Q: The target is phage repressor protein CI: MQKKEIRRLRLKEWFKDKTLPPKEKSYLSQLMSGRASFGEKAARRIEQTYGMPEGYLDAEYAEQPEVSPPHAGLTPNQLELLQIFSAFPEDEQRQIISELKQKKESMEDLIARWIAAQKCRRA

The starting nanobody, numbered sequentially along its chain, is: EVQLVESGGGLVQPGRSLTLSCAASGFTVSDYEMGWYRQAPGKQRELVAAIDDDNIDYADSVKGRFTISRDNAKNSIYLQMNSLRPEDTALYYCAADDTTEYKLYWGQGTQVTVSS

A model of the two together, with the target as the first chain:
């Protein structure tokens, strides 16, 4: 039950600023409202159809805190990061942000190459 | 033609047990997520139990009392309902989720009435 409720919340968030596709509107509405089960097969199929990362609908933690209200609690790691970051002068803060952006892009590229390698091995 | 036929409903006293059956035709139950739903008068339909491959899920209100099962050889699912309460009174539906067509198939329902 709790996992399916997470799926409903994530599905609502994915579509909050998008128009529901007309063909699937009734089906998606029933999943979002809890009037239909939101099982594993449905979750994986929906992720594939709408271009979500695999497992997006099952994310159970505050991996995306910006989809929550900004006043939702931060994780201990996030709080520590802000405390350290706030101690730097503004020009150092800008440099740190630039470095984090570059690290994020490098990680995303690495993950994409790893996924592609997995598809070749399974083909 | 997809069909879902529920049976096994009836009038029972609180604390008693019932077993609901849902016979499916036109598809294979192991290929779909199957579930039992219920709708009491004046309320929205709610999930009671669902089964798909290795995953079984129950509504919190029925956990420990109800058991969903699947018999692939009979192309059927079942709901064993123990320790029935008056709040379990509802029309119980069998449903199949066709994720490739984004369509839910519903049976006609079987009435369960729990009354002292």

A: Nothing here is measured; all structures and effects on binding are computed predictions.

Q: Real talk, is the nanobody mutant E33->M/D53->V/T99->W/T100->Q bad news for binding?

A: Yes, predicted binding suffers badly, and no reliable pose emerges. In the start, E33 pairs with target K4 and hydrogen-bonds to S37 and the G39 backbone. Binder D53 pairs with target K41, T99 rests on target K41 and A42, and T100 grazes target R45. No single change can be blamed.

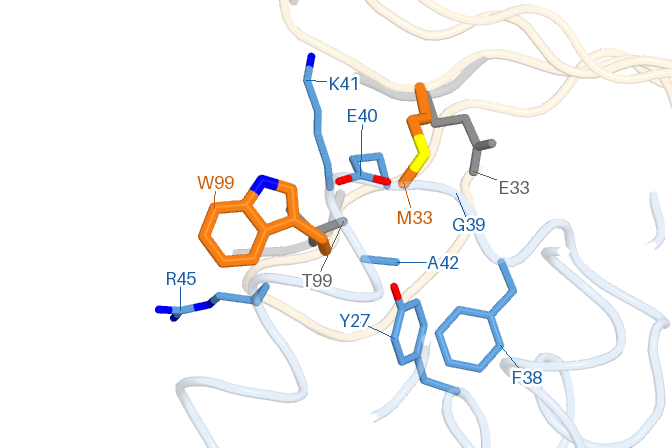
E33->M/T99->W overlaid on the earlier pose near target G39, K41 and A42, with old side chains gray, new ones orange and target residues blue. The close-ups each come from a single predicted structure, whose polar contacts are dashed; the description keeps to bonds found in a majority of the models.

Q: Would you keep D57->F/K103->W or drop it?

A: Drop it; predicted binding falls sharply, with no dependable pose. D57 in CDR2 forms a salt bridge with target K4, which phenylalanine cannot replace. K103 only brushes target Y27, though tryptophan there could also hurt.

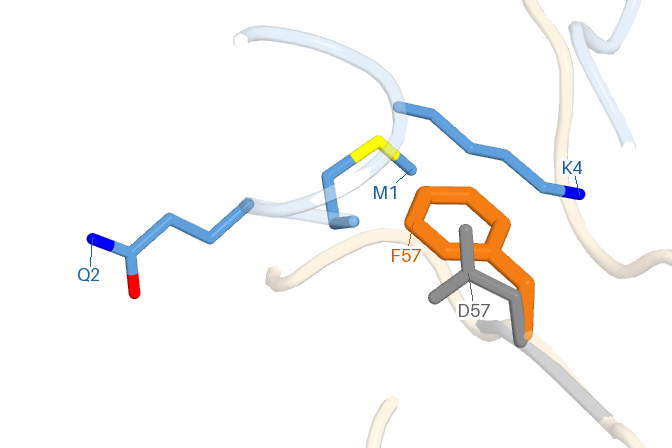
D57->F overlaid on the earlier pose near target M1, Q2 and K4.

Q: Would S30->Y/Y32->T/D52->Y/L104->I bind less well than the baseline?

A: Yes, it is predicted to bind far less well, and its placement is uncertain. Originally S30 and Y32 skim target K41, D52 lies against it, and L104 covers target Y27, Q30 and A36. The effects cannot be separated.

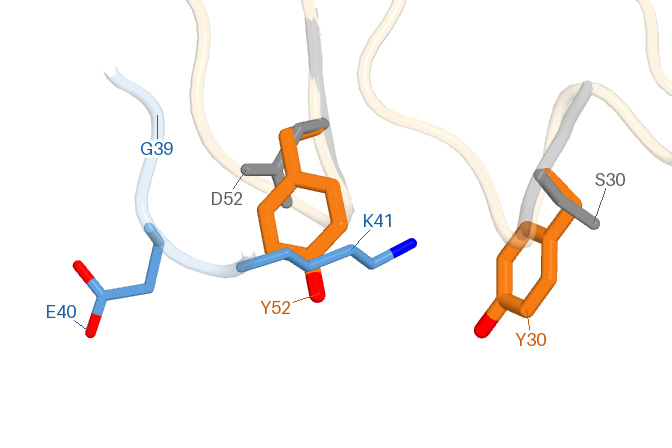
D52->Y/S30->Y overlaid on the earlier pose near target G39, E40 and K41.

Q: Is D57->W/T99->H bad news?

A: Yes, modelled binding drops steeply, without a trustworthy pose. The acid facing target K4 disappears, and a ring replaces the small threonine against target K41 and A42. Either could be responsible.

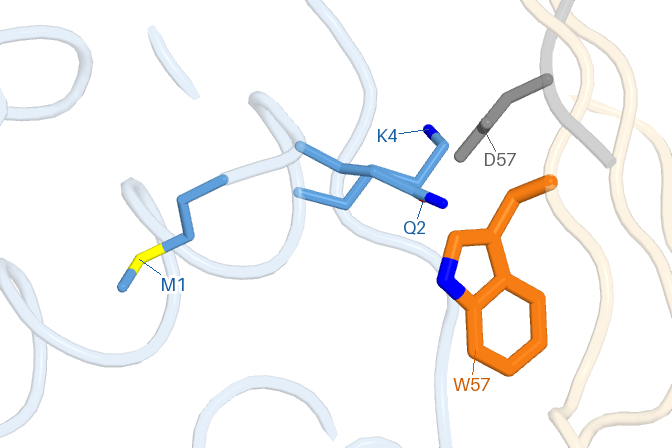
D57->W beside target M1, Q2 and K4.

Q: Keep or drop T99->E on its own?

A: Drop it; expected binding is much weaker, with no settled pose. An acid might seem suited to nearby target K41 and R45, but this CDR3 spot against A42 may lack room for glutamate.

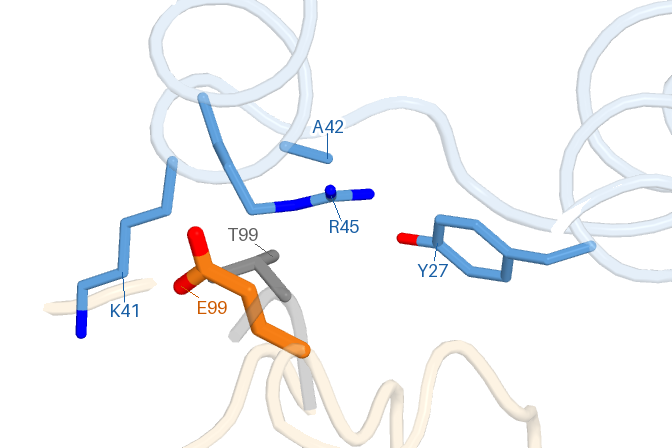
T99->E among target Y27, K41, A42 and R45.

Q: Would D52->N bind less well than the baseline?

A: Yes, far less well by prediction, and it finds no convincing pose. Asparagine keeps the size of D52 but removes its charge, suggesting that neighbouring target K41 favors an acid here.

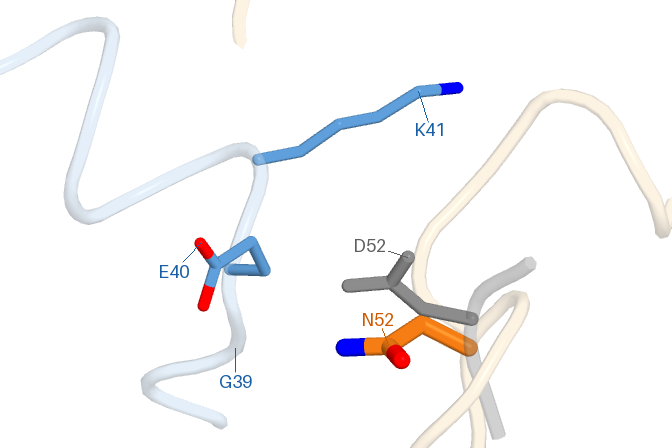
D52->N beside target G39, E40 and K41.

Q: Real talk, is T99->A bad news?

A: No, good news: predicted binding rises, making this the baseline. Threonine touches target K41 and A42, whereas alanine touches A42 and R45; binder Y37 stops packing against target S37. A small side chain seems to fit, though these contacts don't clearly explain the gain.

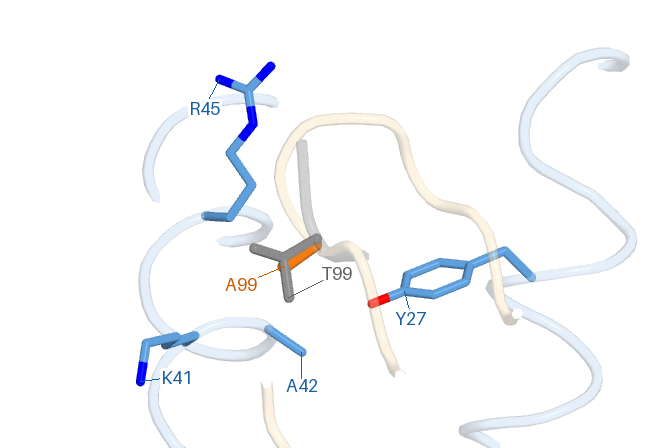
T99->A among target Y27, K41, A42 and R45.

Q: Would you keep D52->E or drop it?

A: Keep it; computed binding improves, so it joins the baseline. Like the aspartate, glutamate forms a salt bridge with target K41, but it also packs along G39, E40 and K41 and hydrogen-bonds to the E40 and K41 backbone. Its extra carbon probably supplies the reach.

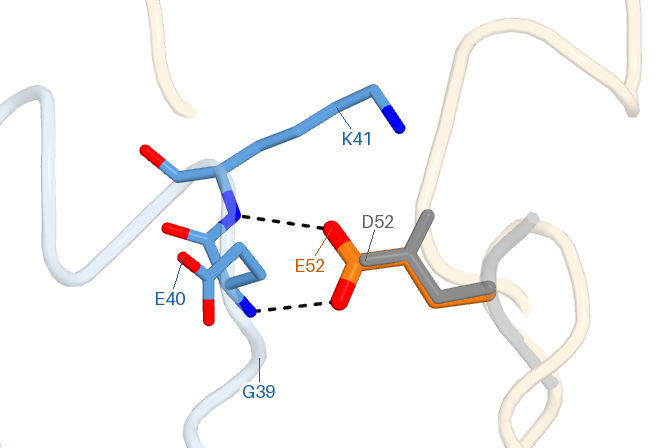
D52->E beside target G39, E40 and K41.

Q: Would A99->T/T100->D/Y102->I/L104->F bind less well than that?

A: No, it is predicted to bind better, and the whole set carries forward. Restored T99 gains hydrogen bonds to target Y27 and R45. D100 trades a backbone hydrogen bond to target R45 for a salt bridge with target K41, which binder E52 and D53 lose. I102 keeps target E24 and Y27 and gains K23, but gives up R45 and T49. The larger F104 adds hydrophobic target L31. No change earns the credit alone.

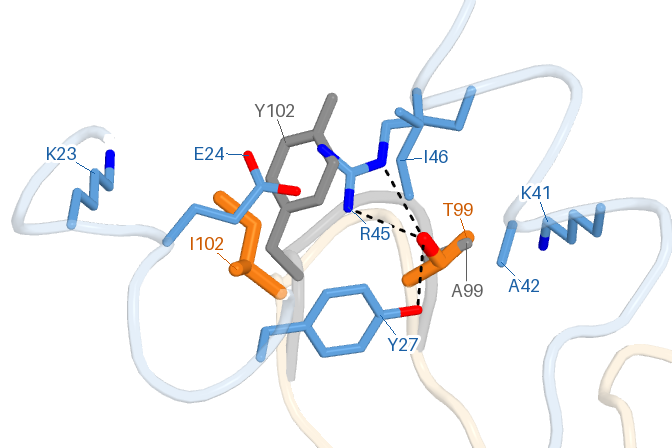
Y102->I/A99->T near target K23, E24, Y27 and R45.

Q: Is F104->H bad news for binding?

A: Yes, predicted binding suffers, so F104 stays. Phenylalanine spans target Y27, Q30, L31 and A36, while histidine retains only Y27, and binder D57 loses its salt bridge with target K4. This largely hydrophobic patch probably disfavors a smaller, polar ring.

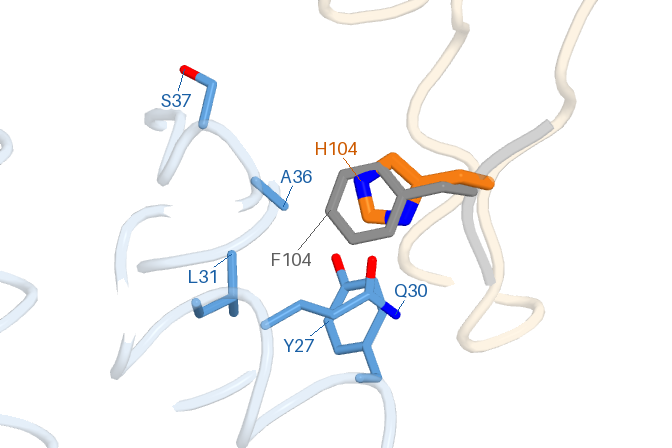
F104->H among target Y27, Q30, L31 and A36.

Q: Keep or drop A59->L/I102->Y?

A: Keep both as the baseline; modelled binding improves. Y102 holds target K23, E24 and Y27 and adds R45, while L59 grazes target M1 where alanine has no stable contact. Binder T99 gains packing with target Y27, and F104 loses target Q30. Tyrosine's broad ring plausibly helps, but its effect isn't isolated.

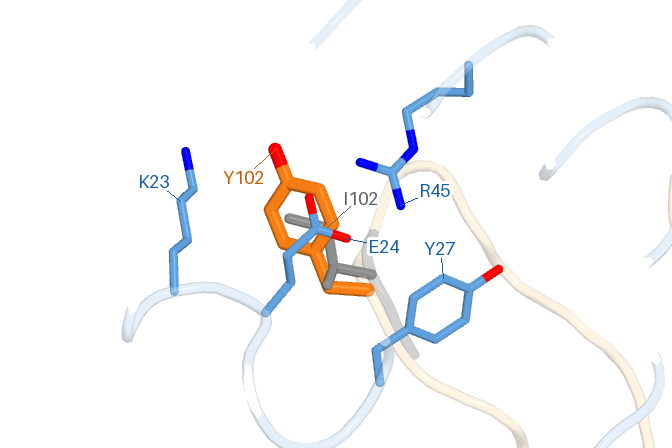
I102->Y among target K23, E24, Y27 and R45.

Q: Would Y58->T bind less well than the baseline?

A: No, about as well in the prediction, and Y58 stays. Either side chain only brushes target M1, so this CDR2 position seems to contribute little.

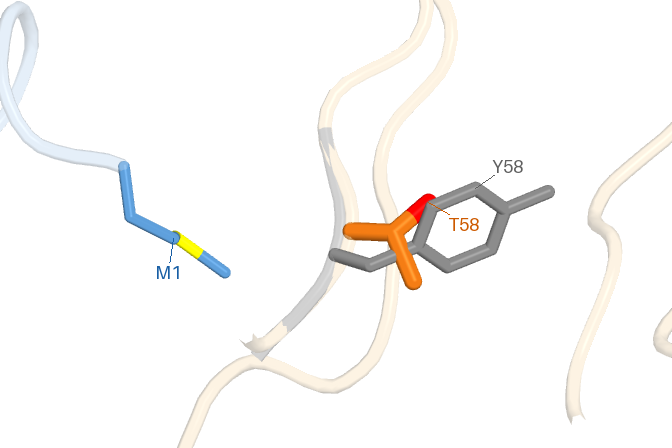
Y58->T near target M1.

Q: Real talk, is E33->P bad news?

A: Yes, predicted binding falls a long way, with no reliable pose. Proline cannot supply this CDR1 glutamate's salt bridge to target K4 or its hydrogen bonds to S37 and G39, and may also distort the binder's backbone.

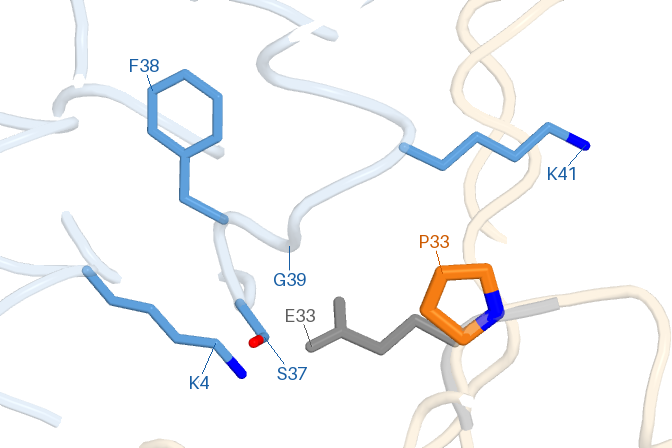
E33->P overlaid on the earlier pose near target K4, S37 and G39.

Q: Would you keep D31->W or drop it?

A: Drop it; expected binding suffers heavily. Old and new residues alike scarcely reach target K41. Binder T99 loses its packing against target R45, but the contacts don't explain so large a fall.

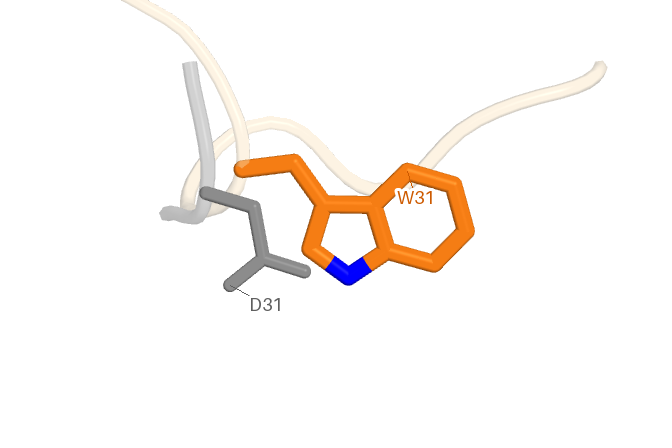
D31->W, with no target residue close enough to draw.

Q: Would E52->N bind less well than the baseline?

A: Yes, predicted binding is far weaker. Glutamate grips the backbone of target E40 and K41, whereas asparagine makes no lasting contact, and binder E33 loses its hydrogen bond to target G39. Reach and charge probably both matter.

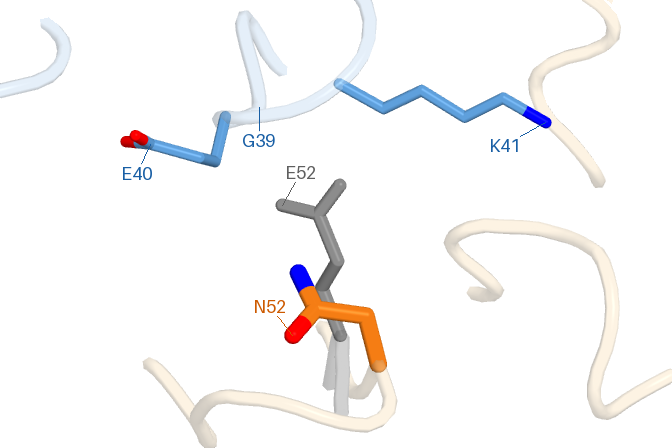
E52->N beside target G39, E40 and K41.

Q: Is E33->Y/D97->L bad news?

A: Yes, computed binding is much worse, and the pose is unresolved. The mutant replaces both the acid linking target K4, S37 and G39 and the one hydrogen-bonded to target Y27. Their shares of the damage are unknown.

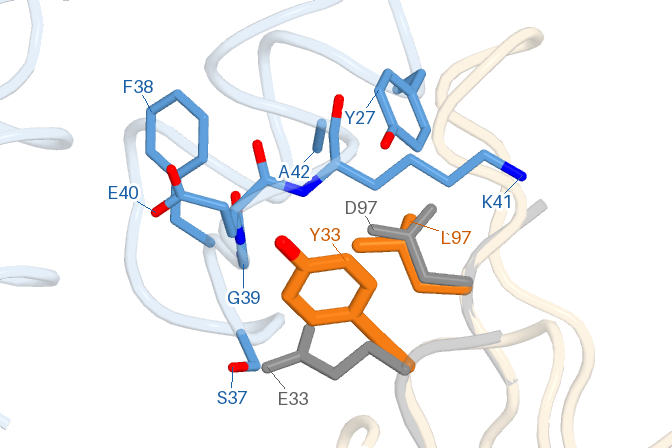
E33->Y/D97->L overlaid on the earlier pose near target Y27, S37 and G39.

Q: Keep or drop L59->I/D100->Y?

A: Either way; predicted binding hardly shifts, so the baseline stands. Position 59 still skims target M1. Y100 leans on target R45 instead of pairing with K41, while binder E52 and D53 regain their salt bridges to that lysine, perhaps compensating. Binder T99 loses contact with target K41, and binder R45 loses its hydrogen bond to target R35.

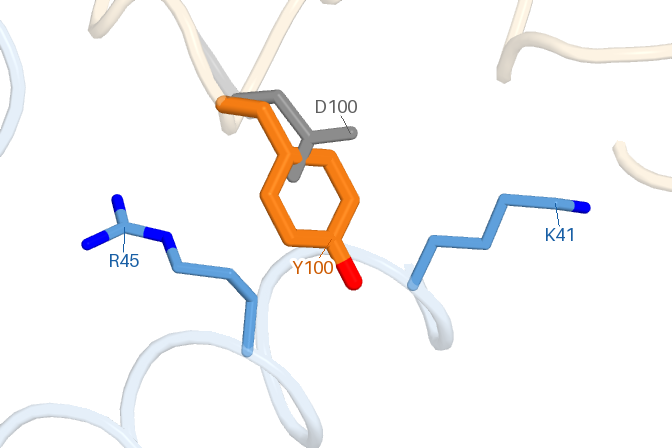
D100->Y beside target K41 and R45.

Q: Which design comes out best overall?

A: The one carrying D52->E/A59->L/T100->D/L104->F, predicted to bind far better than the start, with a confidently modelled interface: EVQLVESGGGLVQPGRSLTLSCAASGFTVSDYEMGWYRQAPGKQRELVAAIEDDNIDYLDSVKGRFTISRDNAKNSIYLQMNSLRPEDTALYYCAADDTDEYKFYWGQGTQVTVSS

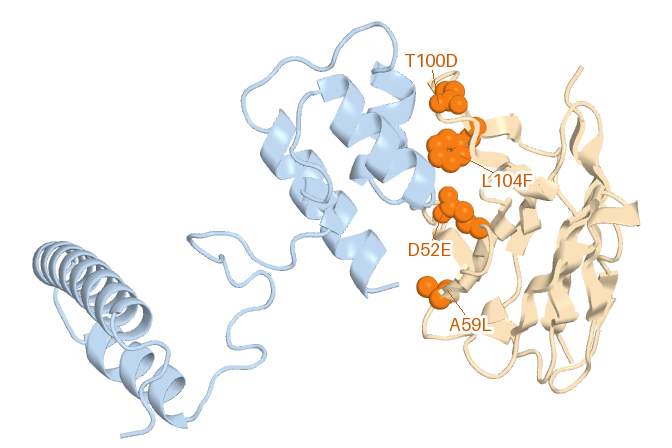
The final complex, target pale blue and binder pale orange, with side chains that differ from the start as orange spheres.

Q: What does this target want from a binder?

A: The predictions favor acids around its lysines: binder E33 and D57 at target K4, and a glutamate at 52, long enough to reach the backbone of target E40 and K41. Binder D100 pairs with that K41, though other acids seem able to take over.

Around target Y27, they favor hydrogen bonding from D97, a small alanine or threonine at 99, and broad rings like Y102 and F104, although those rings appear in improvements only alongside other changes. Framework Y37, Q44, R45 and L47 cover target R35 to S37, with no alternatives tried.

They disfavor replacing the acid at 52 with asparagine, proline at 33, glutamate at 99, histidine at 104 and tryptophan at 31. Rings at 57 or 99 also look risky, though that evidence comes only from combined changes.